# Interface mutations in a minibinder against a DUF3558 protein

The target is a DUF3558 domain-containing protein from Streptomycetaceae.

Target sequence: MAGGALIGCSARDASLSGDLNEDPILDAAQFPGSSQVSDPYNGCDEDDGFAYAGRTYDHPGSRADLIAHYRTTATQNGWQPDPSASTGGPHCFTRQKGHLTIHLSLHFPDTYNIPGEPQAKPSEYSIELTASHDGSAWC

Starting binder sequence: QELPVLYLIRDGNEVILVKKEEGELNPKPSEVKKLRIIAKSGIGPIEVPPVKDEKEFKRILNYVKFQARRRGIKVKVIDLN

All structures and binding outcomes here come from computation, not measurement.

## Around the target's 112–117 loop

Round 1 introduces P49Y, and predicted binding surpasses that of the starting sequence. The proline, in the binder's third strand, only grazes target Y112, whereas tyrosine rests against it and hydrogen-bonds to the backbone of target N113. Fuller contact with this loop plausibly explains the gain, although nearby contacts also shift, with binder L8 and R10 meeting target P115 as binder L17 leaves it. P49Y enters the parent sequence, the best design so far.

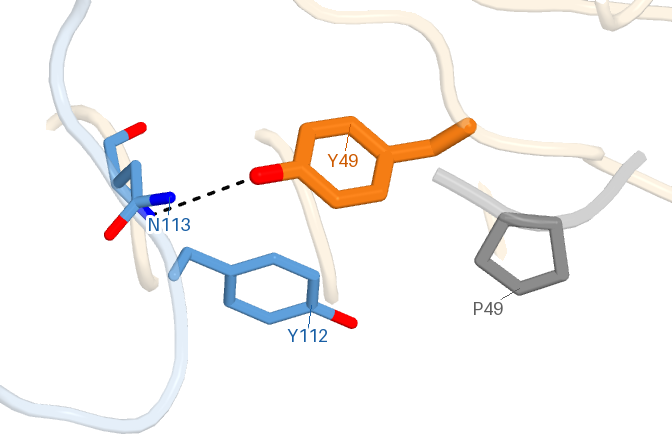
P49Y beside target Y112 and N113, with the old side chain gray, the new one orange and target residues blue. In every panel, a dashed line is a polar contact in that particular model; the text follows the consensus of the predictions, so the two can differ.

Following I73A in round 2, the complex shows unchanged predicted binding. The isoleucine, in a binder loop, leans on target E117, while alanine has no lasting contact. A hydrophobic touch on a charged side chain appears to be worth little. The parent is retained.

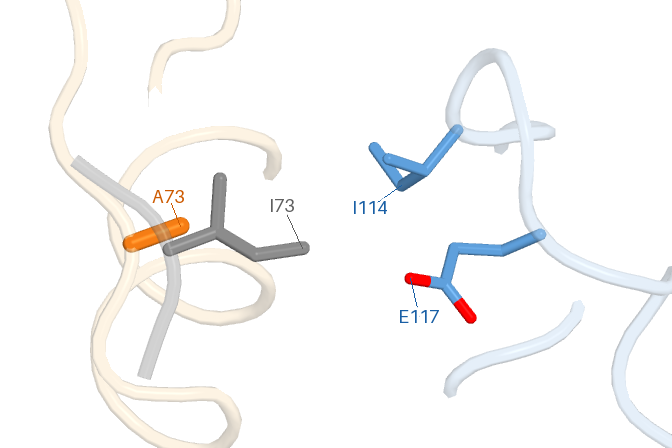
I73A with target I114 and E117.

For R10E in round 3, the predicted outcome is a loss of affinity. From the binder's first strand, arginine forms a salt bridge with target E117 and a hydrogen bond to the backbone of target P115. Glutamate still touches P115 but loses these polar interactions, and its negative charge is probably unwelcome near E117. R10 stays.

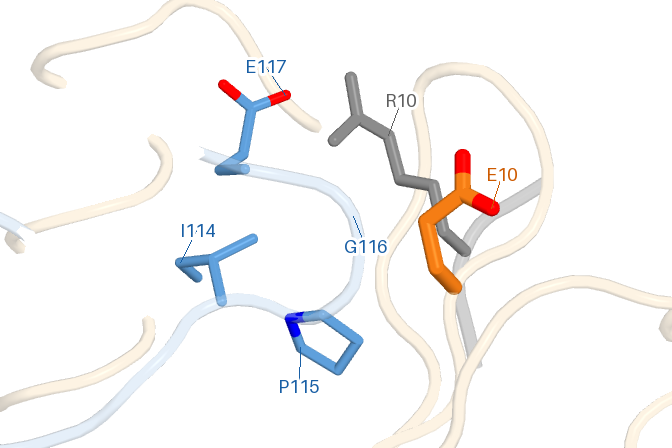
R10E with target I114, P115, G116 and E117.

## The binder's second helix and third strand

The round 4 variant, Y63L with R71K, is predicted to bind about as tightly as the parent sequence. Both sites lie in the second helix. Leucine keeps the tyrosine's contact with target Y112 but gives up T111, and lysine preserves the salt bridge to target E117. Each seems to supply enough of the original chemistry, but neither is carried forward.

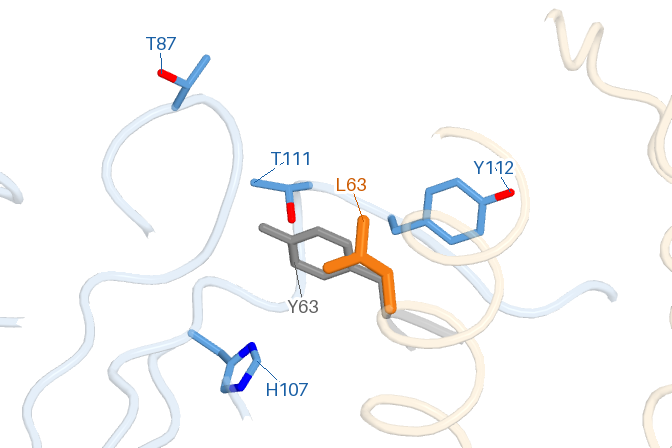
Y63L with target T87, H107, T111 and Y112.

In round 5, Y63L alone does not alter computed binding. Leucine again holds target Y112 without reaching T111, suggesting that the aromatic ring and its extra contact are dispensable. Comparison with round 4 implies that R71K is also roughly neutral. The parent stands.

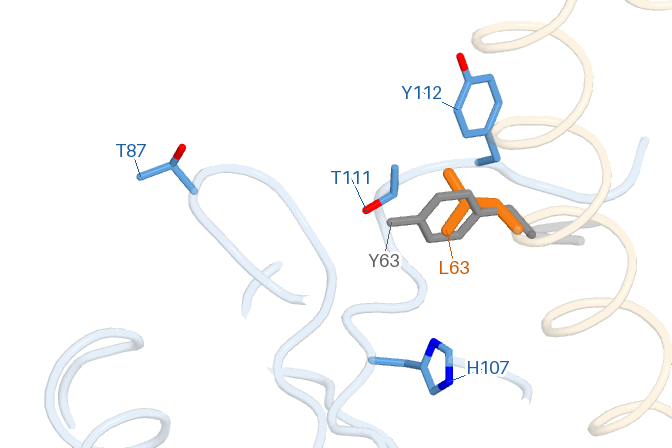
Y63L among target T87, H107, T111 and Y112.

Round 6 pairs E47S with Q67Y, and according to the prediction this variant binds worse than the parent sequence. In the third strand, serine only brushes target P115, where glutamate sat firmly. In the helix, glutamine hydrogen-bonds to the backbone of target P109 and Y112 and lies against P109 and I114. Tyrosine keeps I114 but leaves P109 and bonds to target E117 instead, while binder L8 and R10 lose P115. The ring may be too bulky for this site, though neither mutation is tested alone. Both are dropped.

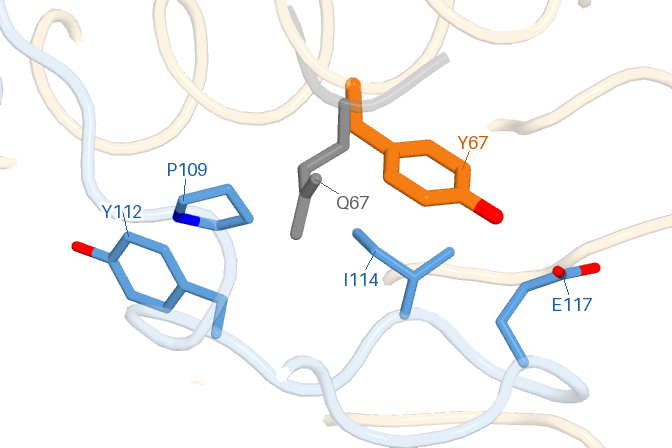
Q67Y with target P109, Y112, I114 and E117.

Round 7 combines Y63E and F66V, and predicted binding exceeds that of the parent sequence. Glutamate stays against target Y112, leaves T111 and gains a hydrogen bond to H107, on a target strand. One helical turn along, valine keeps the phenylalanine's contact with H107 but not those with target P109 and S126. A carboxylate suits histidine, and a smaller neighbor may give it room, but the two effects cannot be separated. Binder L6 and L17 also take over from L8 and R10 at target P115. Both mutations join the parent.

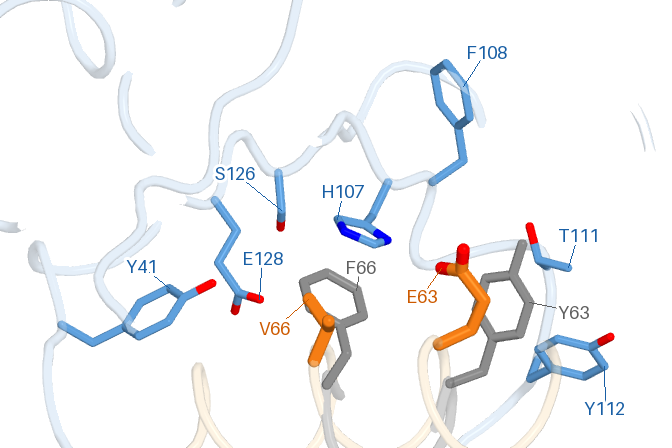
Y63E and F66V with target residues including H107, T111, Y112 and S126.

After Y49M in round 8, modelled binding is unchanged. Methionine lies against target Y112 as tyrosine does, but lacks the hydrogen bond to the target N113 backbone. This suggests that the round 1 gain owes more to packing, or to removing proline from a strand, than to that bond. Y49 is kept.

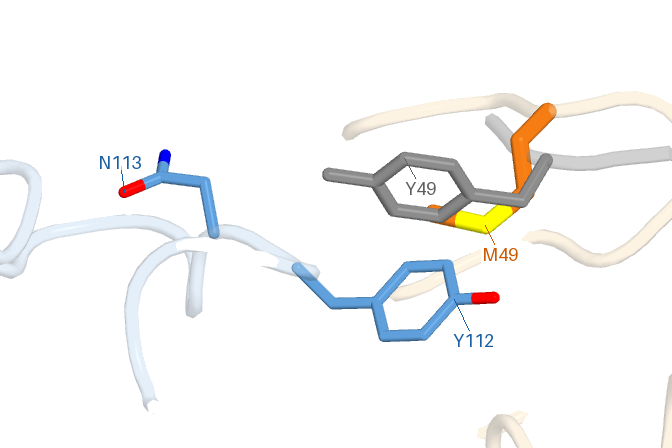
Y49M with target Y112 and N113.

For K58T with E63P in round 9, the prediction is a loss of affinity. Threonine gives up the lysine's faint contact with target W138. Proline still meets target Y112 but loses H107, hydrogen bond included, and it may also strain the helix because it lacks a backbone NH. E63P is thus the likelier cause, though it is not isolated. Neither mutation is adopted.

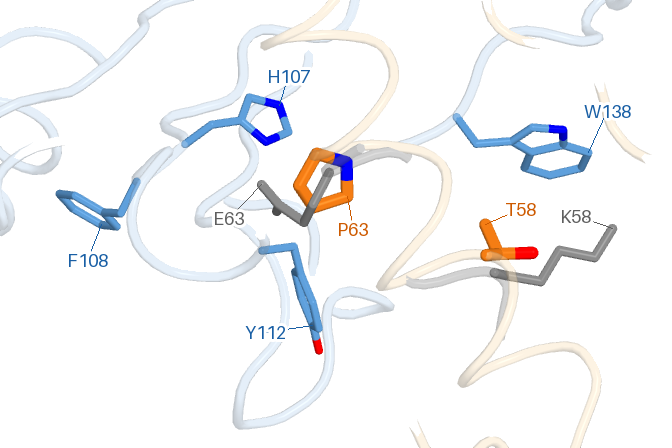
E63P and K58T with target H107, F108, Y112 and W138.

## Target loops near E117 and G88

The round 10 variant, K19M, is expected to bind about as tightly as the parent sequence. In the binder's second strand, methionine preserves contact with target P115 but cannot form the lysine's salt bridge to E117. That bridge appears expendable, perhaps because binder R71 also pairs with E117. K19 remains.

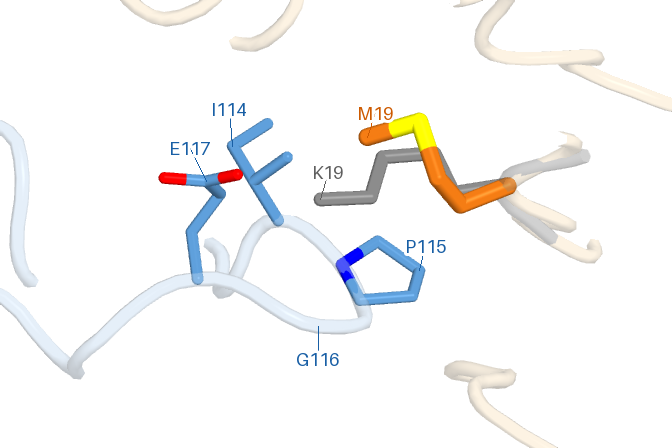
K19M with target I114, P115, G116 and E117.

In round 11, R59K leaves predicted binding unaltered. The arginine, in the second helix, skims target T87, G88 and G89, and lysine is similarly marginal near target G88 and Y112. A charge-preserving swap at so loose a contact would be expected to matter little. A salt bridge appearing between binder K74 and target E46 brings no evident benefit, and the parent is unchanged.

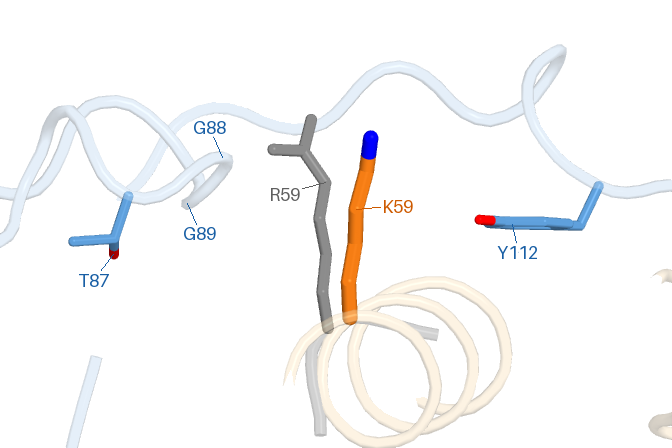
R59K with target T87, G88, G89 and Y112.

## The target's strands and W138

Round 12 introduces N62Q, and computed binding surpasses that of the parent sequence. From the second helix, asparagine reaches only target W138. Glutamine, one methylene longer, touches both W138 and target H107. The amide chemistry is the same, so added reach is the likely benefit. N62Q is carried forward.

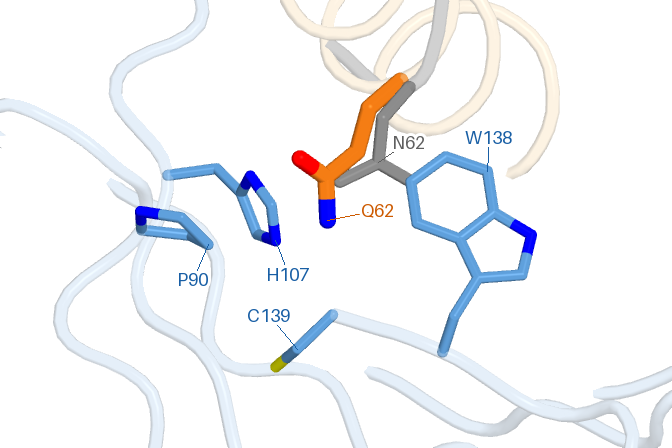
N62Q with target P90, H107, W138 and C139.

Following R70T in round 13, the complex shows no change in predicted binding. Threonine maintains this helix position's contacts with target Y41 and T56, but loses P109 and the salt bridge to target E124. The long, charged side chain therefore seems unnecessary here. The parent keeps R70.

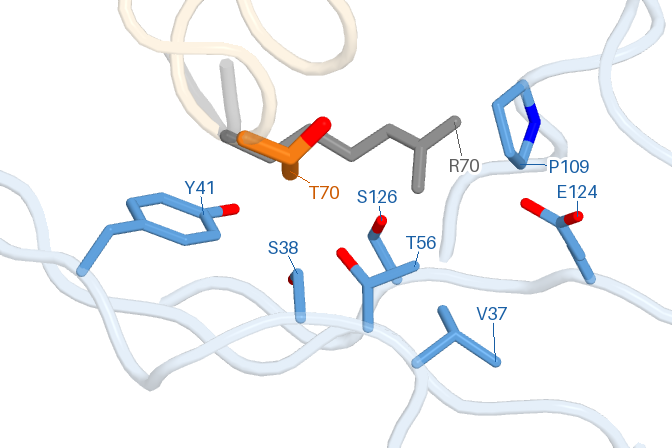
R70T with target residues including Y41, T56, P109 and E124.

For Q62W in round 14, the predicted outcome is no change in affinity. Tryptophan retains target H107 and W138 and spreads onto P90, S105 and C139. The wider footprint yields no gain, which the contacts alone do not explain, although spanning H107 and W138 may be all this position needs. Q62 stays.

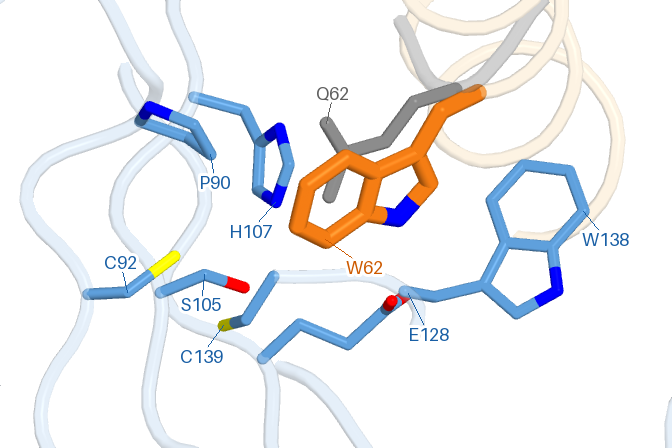
Q62W with target residues including P90, S105, H107, W138 and C139.

## The target loop from Y112 to P115

The round 15 variant, Y49W, is predicted to bind less tightly than the parent sequence. Tryptophan contacts target Y112 but loses the hydrogen bond to the target N113 backbone. Methionine loses the same bond without penalty, so a poorer fit of the large, rigid indole is the more plausible cause. Y49 is retained.

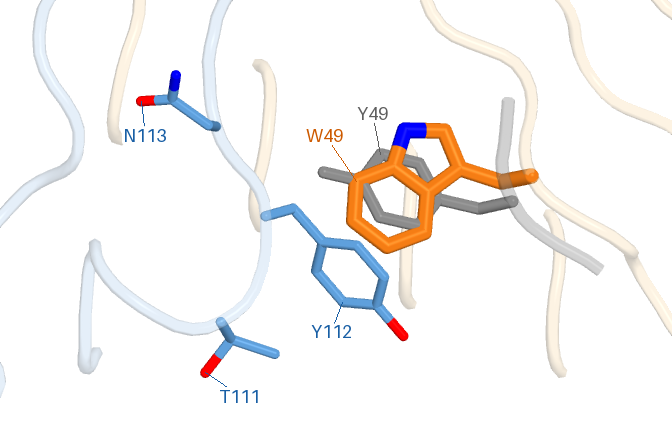
Y49W with target T111, Y112 and N113.

In round 16, P45K does not alter modelled binding. The proline, in a binder loop, sits against target P115, which lysine scarcely reaches. Other binder residues also cover P115, which may make this contact redundant. The mutation is set aside.

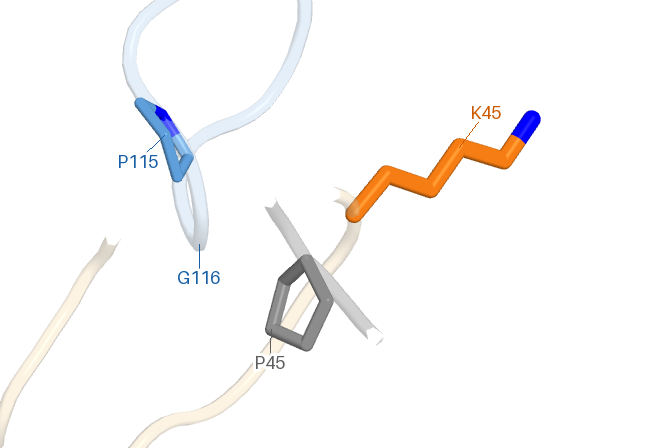
P45K with target P115 and G116.

Round 17 pairs E47H with Q67V, and by the prediction this variant binds no differently from the parent sequence. Histidine keeps the glutamate's contacts with target N113 and P115 and adds a hydrogen bond to the N113 backbone. Valine loses the glutamine's bonds to the target backbone but, unlike tyrosine in round 6, still nestles against both target P109 and I114. Either compact packing suffices at binder position 67, or the histidine offsets a loss. Neither mutation is kept.

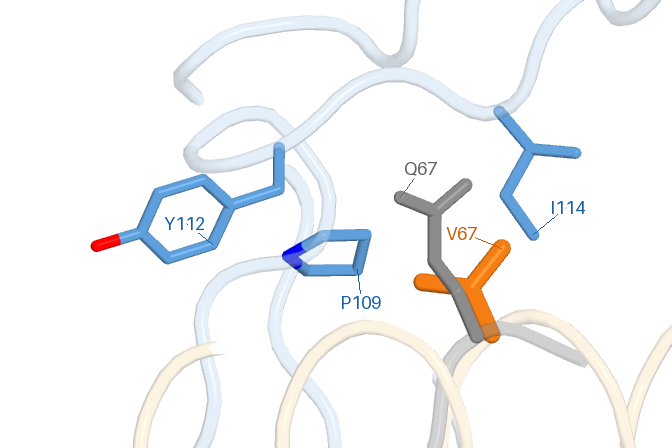
Q67V with target P109, Y112 and I114.

## The interface as a whole

The best design is the round 12 variant, which carries P49Y, N62Q, Y63E and F66V and is predicted to bind far better than the starting sequence.

Final binder sequence: QELPVLYLIRDGNEVILVKKEEGELNPKPSEVKKLRIIAKSGIGPIEVYPVKDEKEFKRILQEVKVQARRRGIKVKVIDLN

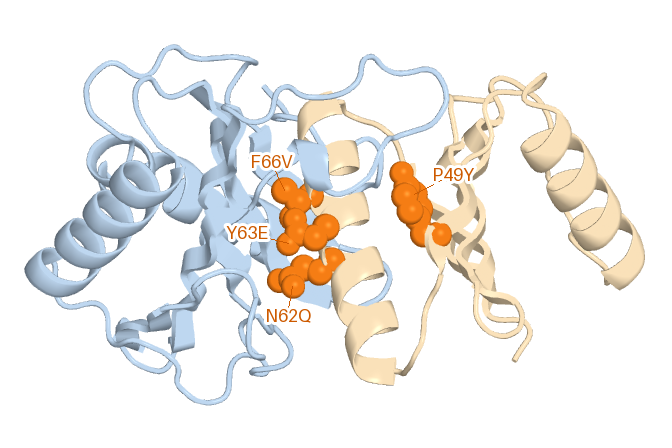
The final complex, with the target pale blue, the binder pale orange and the side chains that differ from the start as orange spheres.

The predictions favor a binder that covers the target's 112–117 loop while laying a helix across target H107. Binder position 49 does best with tyrosine or methionine against target Y112. Position 62 benefits from a side chain long enough to span target H107 and W138, and glutamine is sufficient. Glutamate at 63 and valine at 66 are favored as a pair around H107.

In the final model, binder Q67 bonds to the target backbone, while binder K65, R69 and R71 offer positive charge to target D45, D47, E128 and E117. K65 and R69 are never varied, so their importance is inferred from contacts alone. Binder positions 19, 45, 59, 70 and 73 tolerate the substitutions tried, even where a salt bridge is lost.

The predictions disfavor glutamate at binder position 10, near target E117, and tryptophan at 49. Less certainly, because each comes with a second mutation, they also argue against proline at 63 within the helix and a bulky aromatic at 67.